# Nanobody design against a DUF3617 family protein

The target is a DUF3617 family protein from Parvularcula marina.

Target sequence: MSIFLGLLAGMTLLGQTDAGTLYARDFQGEFAPKGSCAMPTEHWVFTAREVTQGKIACQVASLSSQDGHVVVATRNCTKNGQPLPDRHYSLDLMSEDMVKVQVGETASLLQRCPTNR

Starting nanobody, numbered sequentially along the chain: QVKLEESGGGSVQAGGSLRLSCAASGHISDNYPMGWFRQVPGKEREGVARIDVRRGIAWYADSVRDRFTISQDNAKNTVYLQMNSLKLEDTAIYYCTLTERPPGSLAYGTDVWGQGTQVTVSS

Here is the predicted structure of the unmutated complex.
């Protein structure tokens, strides 16, 4: 029953990839603390390939989710070109335009930055 | 080394307009976002507006949204800040900034600052 097993594997794979869908829908974009979208050191960017926070840049290595929370595991992190240890970003959607990001013991409350088209 | 030269500051009555210009010289990439900060003496610098021309994105401080417009002319390596409906609280020294960006990254790198230009808004 190879066709039927293929369908079950497809459903299981979709369940295991829910982190990617949540990440793209709710967390990808540009964020900053309230009022700070023009402040380079306060600016966060989440893309499919990269997470940045001011001068910090990390490459996305993997995504996982639990109970609607997304964890972005990264590699090859730098700050202003200098190597940093790998970082994990825990993402929680607080409202339509507000996310909480936790890195280690530090939590940041960010709003999505409006773009002028 | 990149250098920034600001112009267009001055005095204006409340409700008036000014246009600031910032010319960059040296090797400039359109991947290097440019922007404006301002500082009232005794207070911290405040980001006013920033533009990333390659991505077609501009950001503004909430206090200036809808009144200020940032634009960039890459052919002239110049960024402009059109300041309309000026208020007393817009009085500050305005600094142009440029941020070098690592290739293929949205992270911010080394910052370059202009000398500042005074904007004074009077009643």
């Amino acid at each position: 029953m190879s066709i039927f097993l293929g369908l079950l594997a497809g459903m299981t794979l979709l369940g295991q990839t829910d982190a990617g869908t949540l990440y793209a829908r709710d967390f990808q974009g540009e964020f900053a603390p309230k009022g700070s979208c023009a402040m380079p050191t306060e600016h966060w960017v989440f893309t499919a390939r990269e997470v940045t926070q001011g001068k910090i840049a990390c490459q996305v290595a993997s995504l996982s989710s639990q109970d609607g929370h997304v964890v972005v595991a990264t590699r090859n992190c730098t700050k202003n070109g200098q190597p940093l240890p790998d970082r994990h970003y825990s993402l929680d959607l607080m409202s339509e335009d507000m996310v909480k990001v936790q890195v280690g013991e530090t939590a940041s409350l960010l709003q999505r930055c409006p773009t002028n088209r | 080394q990149v250098k920034l030269e600001e112009s267009g500051g001055g005095s204006v009555q409340a409700g008036g307009s000014l246009r600031l210009s910032c010319a960059a010289s040296g090797h400039i990439s359109d991947n290097y976002p440019m922007g404006w900060f301002r500082q009232v003496p005794g207070k911290e610098r405040e980001g006013v507006a920033r533009i990333d021309v390659r991505r077609g994105i501009a950001w503004y401080a909430d206090s200036v949204r809808d009144r200020f417009t940032i634009s960039q002319d890459n052919a002239k390596n110049t960024v402009y800040l059109q300041m309309n409906s000026l208020k007393l609280e817009d009085t500050a020294i305005y600094y142009c900034t440029l941020t070098e960006r690592p290739p293929g990254s949205l992270a911010y790198g080394t910052d370059v600052w202009g000398q500042g230009t005074q904007v004074t808004v009077s009643s």

All structures and binding effects here are computed predictions, not measurements.

## CDR2 and CDR3 at the edges of the interface

Following Gly56His/Gly109Asp, the binder is predicted to bind far more weakly than the starting design, which remains the current lead. The two glycines only graze the target, Gly56 at Asn116 and Gly109 at Lys55, yet the mutant has no reliable bound pose. Either site may lack room for the new side chain, and the pair cannot show which.

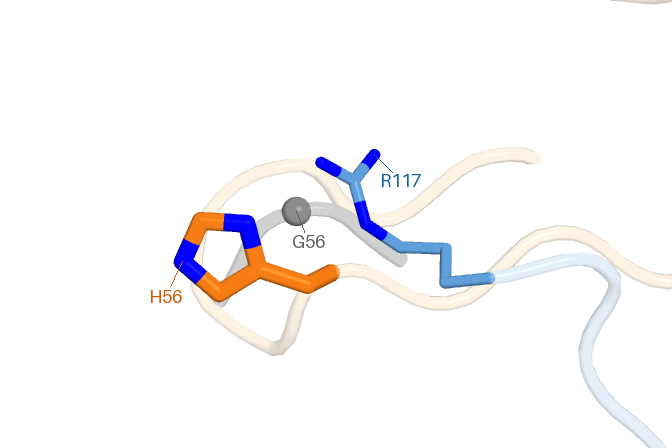
Gly56His beside target Arg117, with the old side chain in gray, the new one in orange and target residues in blue. Dashes in these pictures mark polar contacts in a single prediction; the text follows the consensus of the predictions, so the two can differ.

The short version for Ile57Lys/Thr110His: likely much worse binding. Binder Ile57 rests against target Thr115, while Thr110 has no lasting contact. The mutant cannot be placed with confidence, possibly because a flexible, charged lysine is a poor substitute for compact hydrophobic packing, although the histidine may contribute.

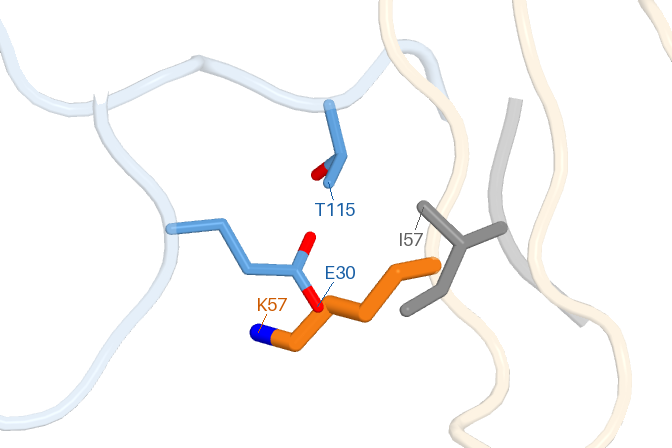
Ile57Lys with target Glu30 and Thr115.

As a result of Ala58Arg, much of the predicted affinity is lost. Binder Ala58 brushes target Pro114, Thr115 and Asn116, near the end of that chain. With arginine as the only change, no dependable pose emerges, and those light contacts do not explain why.

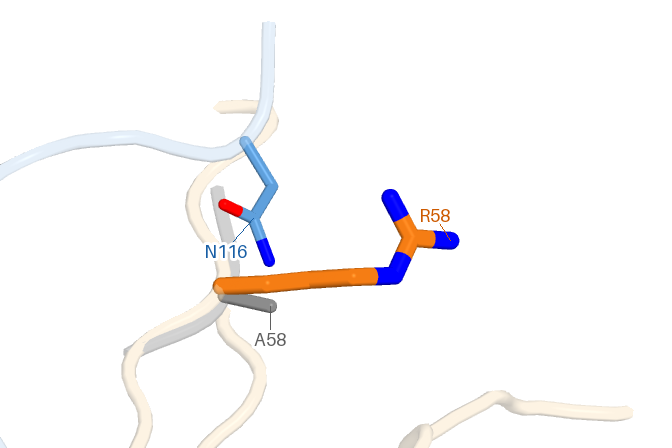
Ala58Arg, overlaid on the earlier design's pose, beside target Asn116.

## The CDR3 segment from 104 to 109, and Arg50 in CDR2

Taken as a whole, the Gly104Pro/Ala107Gly mutant may well bind far less tightly than the current lead. Binder Gly104 skims target Glu50, and Ala107 sets its methyl group against target Thr52 and Ala57. The mutant has no convincing pose. Proline restricts the backbone, while glycine loosens it and removes that methyl, so either could unsettle the loop.

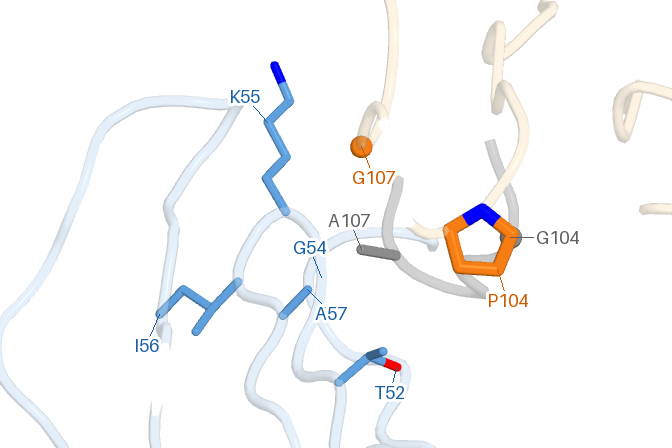
Gly104Pro/Ala107Gly, overlaid on the earlier pose, with target Thr52, Gly54, Lys55, Ile56 and Ala57.

What is modeled next is Ser105Leu/Tyr108Glu, and it appears to impair binding severely. Binder Ser105 hydrogen-bonds to target Glu50. Tyr108 lies against target Pro40 and His43 and makes a backbone-to-backbone hydrogen bond with target Gly54. The mutant gives up both a hydroxyl donor and an aromatic ring, and either loss could explain its uncertain placement.

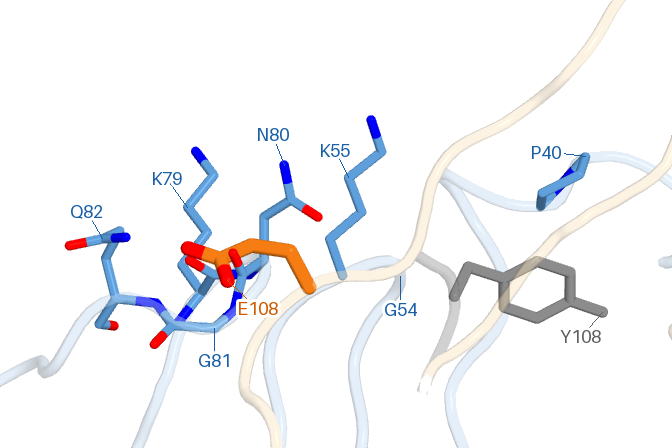
Ser105Leu/Tyr108Glu, overlaid on the earlier pose, showing position 108 with target Pro40, Gly54, Lys55 and Asn80.

Against the target, the Gly109Glu mutant is predicted to perform far worse than the current lead. An acid near target Lys55 might seem a natural partner, but the slight glycine contact gives way to no trustworthy pose at all. Together with the earlier aspartate, this suggests that the position tolerates bulk or negative charge poorly.

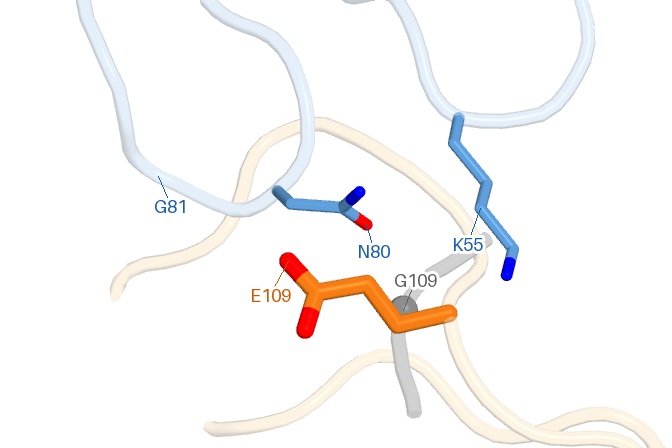
Gly109Glu with target Lys55, Asn80 and Gly81.

Following Arg50Gly, the binder is expected to bind more weakly. Binder Arg50 leans on target Pro40, a reminder that arginine offers a long packing surface as well as a charge. Glycine removes the whole side chain, probably leaving a gap, and the pose becomes uncertain.

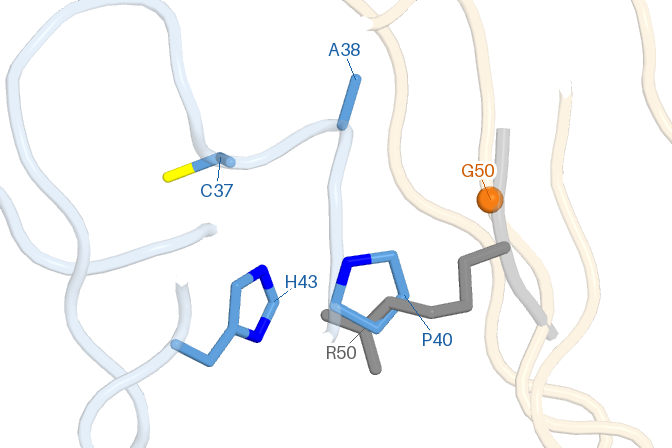
Arg50Gly with target Cys37, Ala38, Pro40 and His43.

The short version for Ser105Arg: likely far worse binding. Binder Ser105 donates a hydrogen bond to target Glu50, and arginine could in principle make a salt bridge there, but no reliable complex results. The site seems to need a short polar group at the right distance, which a complementary charge does not replace.

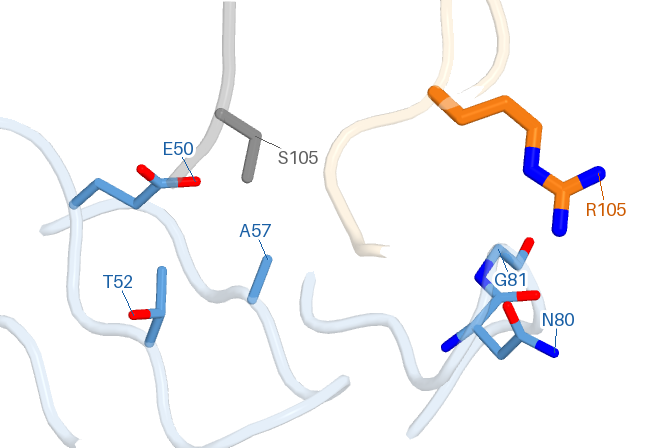
Ser105Arg, overlaid on the earlier pose, with target Glu50, Thr52, Ala57, Asn80 and Gly81.

As a result of Leu106Ile, predicted affinity falls sharply. Binder Leu106 nestles against target Val45, and its backbone hydrogen-bonds to target Glu50. Isoleucine is similar in size and hydrophobicity, yet gives no settled pose. It branches right beside the backbone, which may disturb the loop shape that supports both contacts.

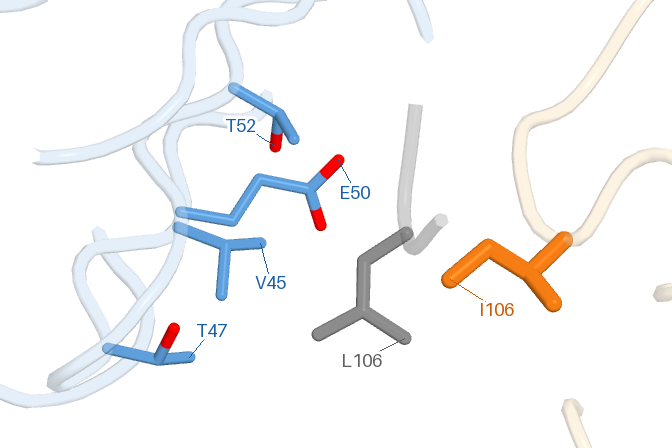
Leu106Ile, overlaid on the earlier pose, with target Val45, Thr47, Glu50 and Thr52.

## CDR1 and the CDR2 face toward the target's C-terminus

Taken as a whole, the Pro33Asp/Ala58Arg mutant may well bind far more tightly than the current lead, and it takes over that role. Where alanine only brushed the target, binder Arg58 hydrogen-bonds to the backbone of target Arg117. Binder Trp59 gains a hydrogen bond to the backbone of target Pro114 and gives up its packing against target Glu30.

Ala58Arg alone fared badly, so Pro33Asp makes the difference when arginine is present, though it is untested by itself. Neither proline nor aspartate at 33 has a steady target contact. The effect is presumably indirect, perhaps through the shape of the binder's loops.

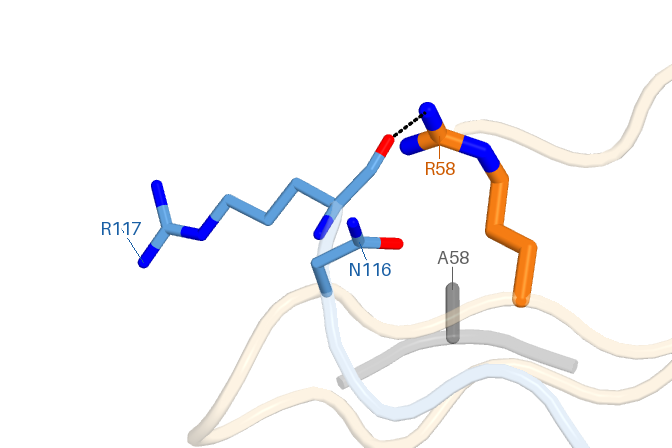
Ala58Arg in the Pro33Asp/Ala58Arg mutant, with target Asn116 and Arg117.

What is modeled in this case is Arg58Met, and it appears to leave binding about the same. Methionine trades the hydrogen bond to target Arg117 for packing against target Asn116. That bond therefore looks dispensable, which further suggests that Asp33 matters in the preceding gain. The current lead keeps Arg58.

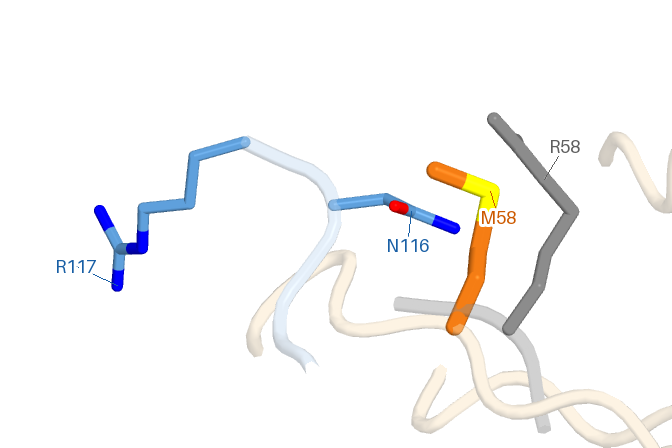
Arg58Met with target Asn116 and Arg117.

## CDR3 across the target's strands and loops

Against the target, the Leu106Phe mutant is predicted to perform better than the current lead, and the edit is carried forward. Binder Phe106 preserves the packing on target Val45 and the backbone hydrogen bond to target Glu50, and also reaches target Thr47. The flat ring probably covers more of this strand surface while avoiding isoleucine's branch next to the backbone.

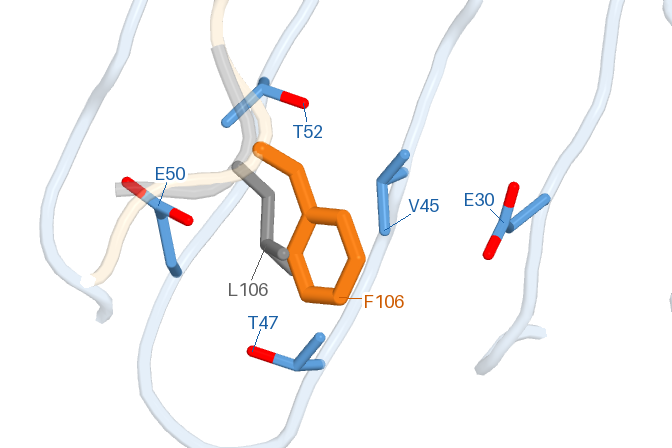
Leu106Phe with target Glu30, Val45, Thr47, Glu50 and Thr52.

Following Pro102Tyr, the binder is predicted to bind more strongly, making this mutant the current lead. Binder Pro102 has no regular partner, whereas tyrosine lies against target Asn80 and hydrogen-bonds to the backbone of target Gly81. A ring tipped with a hydroxyl seems well suited to this polar loop. Binder Gly109 also gains a backbone hydrogen bond to target Lys55.

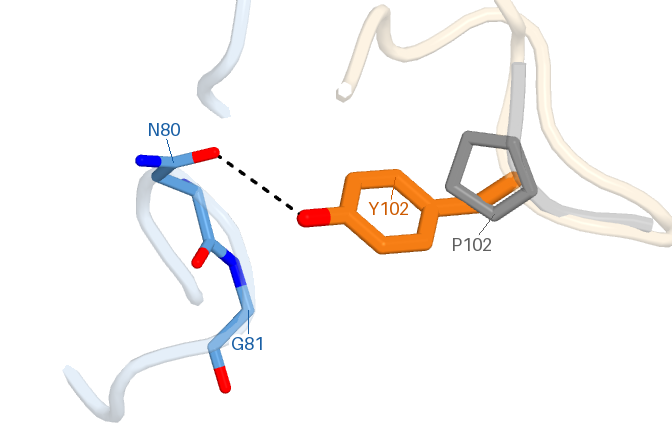
Pro102Tyr with target Asn80 and Gly81.

The short version for Gly109Ala/Thr110Tyr: likely no real change. Binder Ala109 loses glycine's backbone hydrogen bond and only grazes target Lys55 and Asn80. Tyr110 brushes the same lysine, where threonine had no steady contact, and a salt bridge from binder Asp111 to that lysine disappears. These bonds seem to be secondary, and neither edit is kept.

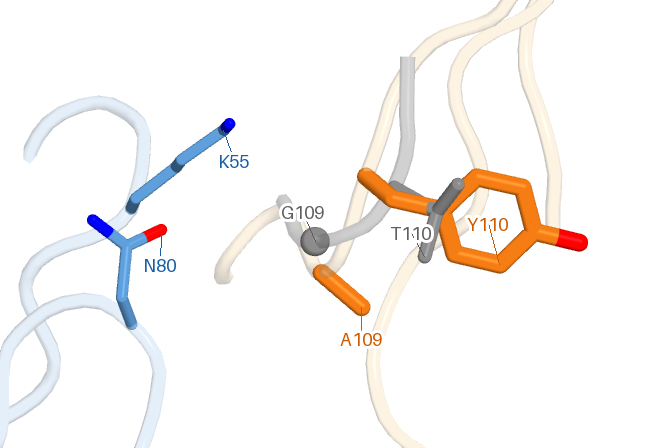
Gly109Ala/Thr110Tyr with target Lys55 and Asn80.

As a result of Thr110Tyr alone, predicted affinity is neither gained nor lost, and the current lead stands. Neither side chain at binder position 110 holds a contact with the target. The bonds to target Lys55 survive here, which implicates Ala109 in their loss from the double mutant.

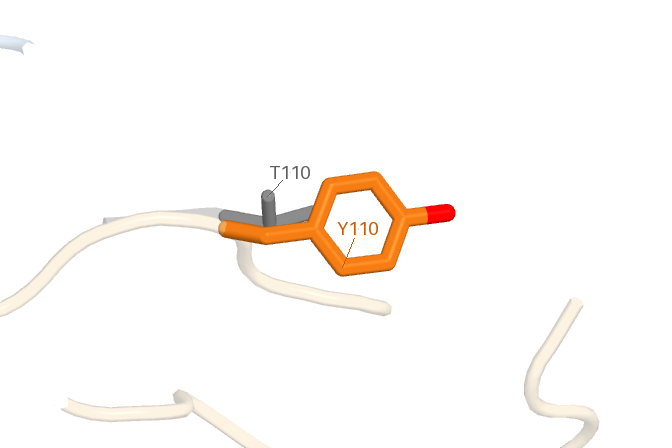
Thr110Tyr, with no target residue close enough to be drawn.

## CDR1, CDR2 and CDR3 around the binding face

Taken as a whole, the Arg55Gln/Ala107His mutant may well bind far less tightly than the current lead. Binder Arg55 forms a salt bridge with target Glu30, which neutral glutamine cannot reproduce. Histidine puts a ring where the small Ala107 fits against target Thr52 and Ala57. No credible pose remains, and lost charge pairing, crowding or both could be responsible.

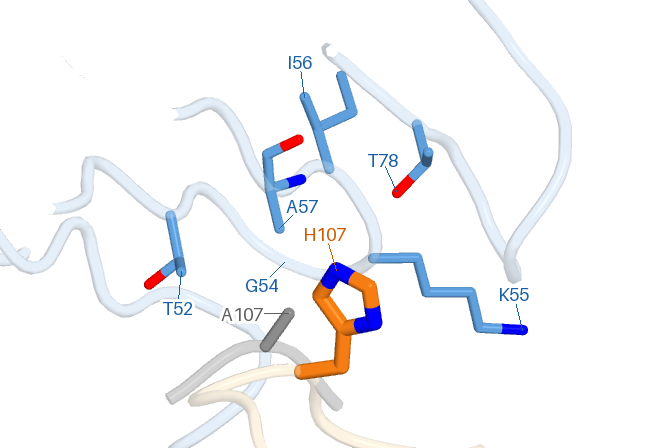
Arg55Gln/Ala107His, showing position 107 with target Thr52, Gly54, Lys55, Ile56, Ala57 and Thr78.

What is modeled here is Asp30Ser, and it appears to leave binding unaffected. This binder CDR1 position makes no persistent target contact with either side chain, so removing its charge probably matters little to the interface. The edit is not retained.

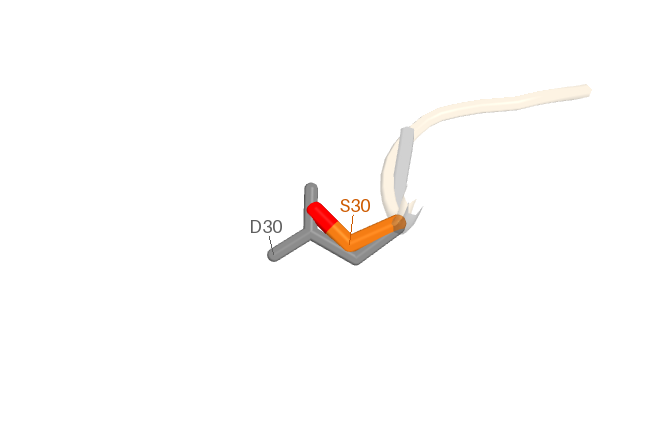
Asp30Ser, with no target residue near enough to be shown.

Against the target, the Ser105Asp/Tyr108Leu mutant is predicted to perform far worse than the current lead. Aspartate replaces the binder's hydrogen-bond donor to target Glu50 with a like charge. Leucine replaces Tyr108, which now rests on target Pro40 and Gly54 and still shares a backbone hydrogen bond with the latter. Repulsion or poorer packing could each explain why no reliable pose is found.

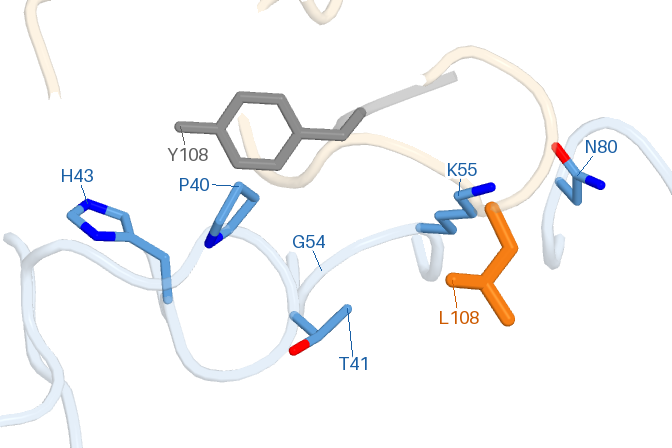
Ser105Asp/Tyr108Leu, overlaid on the earlier pose, showing position 108 with target Pro40, Thr41, His43, Gly54, Lys55 and Asn80.

Following Phe106His, the binder is expected to bind about as strongly as before, and the current lead keeps phenylalanine. Binder Phe106 by now covers target Val45, Thr47 and Thr52. Histidine retains Val45, Thr52 and the backbone hydrogen bond to target Glu50, but loses Thr47, and binder Gly109 loses its bond to target Lys55. A flat ring seems to matter more here than strong hydrophobicity.

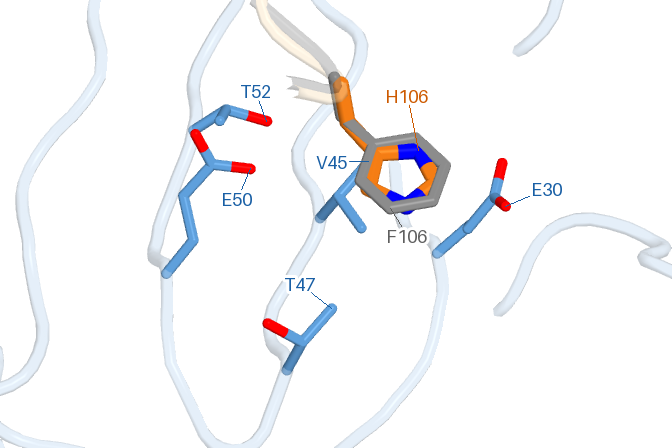
Phe106His with target Glu30, Val45, Thr47, Glu50 and Thr52.

## The assembled interface

The best design overall carries Pro33Asp/Ala58Arg/Pro102Tyr/Leu106Phe. It is predicted to bind far better than the starting nanobody, and its interface is modeled with confidence.

Final sequence: QVKLEESGGGSVQAGGSLRLSCAASGHISDNYDMGWFRQVPGKEREGVARIDVRRGIRWYADSVRDRFTISQDNAKNTVYLQMNSLKLEDTAIYYCTLTERYPGSFAYGTDVWGQGTQVTVSS

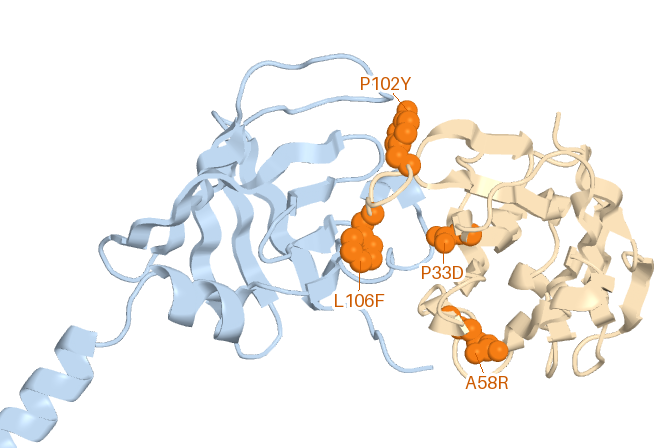
The whole final complex, with the target in pale blue, the binder in pale orange and side chains that differ from the start as orange spheres.

The predictions favor a closely fitted CDR3. They support an aromatic ring at binder position 106 over target Val45 and Thr52, and Tyr102 against the target loop at Asn80 and Gly81. They also favor the small donor Ser105 facing target Glu50. Ala107 against target Thr52 and Ala57, and Tyr108 against target Pro40 and Gly54, are worth keeping, although both were changed only in double mutants. Position 109 is best left small, with glycine preserving the bonds to target Lys55.

Outside CDR3, binder Phe37 and Arg50 pack against target Pro40, and Arg50 also hydrogen-bonds to the backbone of target Ala38. Binder Trp59 spans target Cys37, Ala38, His43 and Pro114, while Ile57 covers target Thr115. Salt bridges join binder Arg55 to target Glu30 and binder Asp62 to target Lys34. Of these binder residues, only Arg50 was tested alone. The predictions also favor Asp33, despite its lack of direct contact, with either arginine or methionine at 58. Binder positions 30 and 110 look permissive.

The predictions argue against stripping the side chain from binder position 50, placing isoleucine at 106, or using Arg58 while Pro33 remains. They also discourage swapping small CDR3 residues for long charged ones to meet an opposite charge, as with arginine at 105 or glutamate at 109. On this target, the modeled fit of the loop appears to count for more than added charge pairing.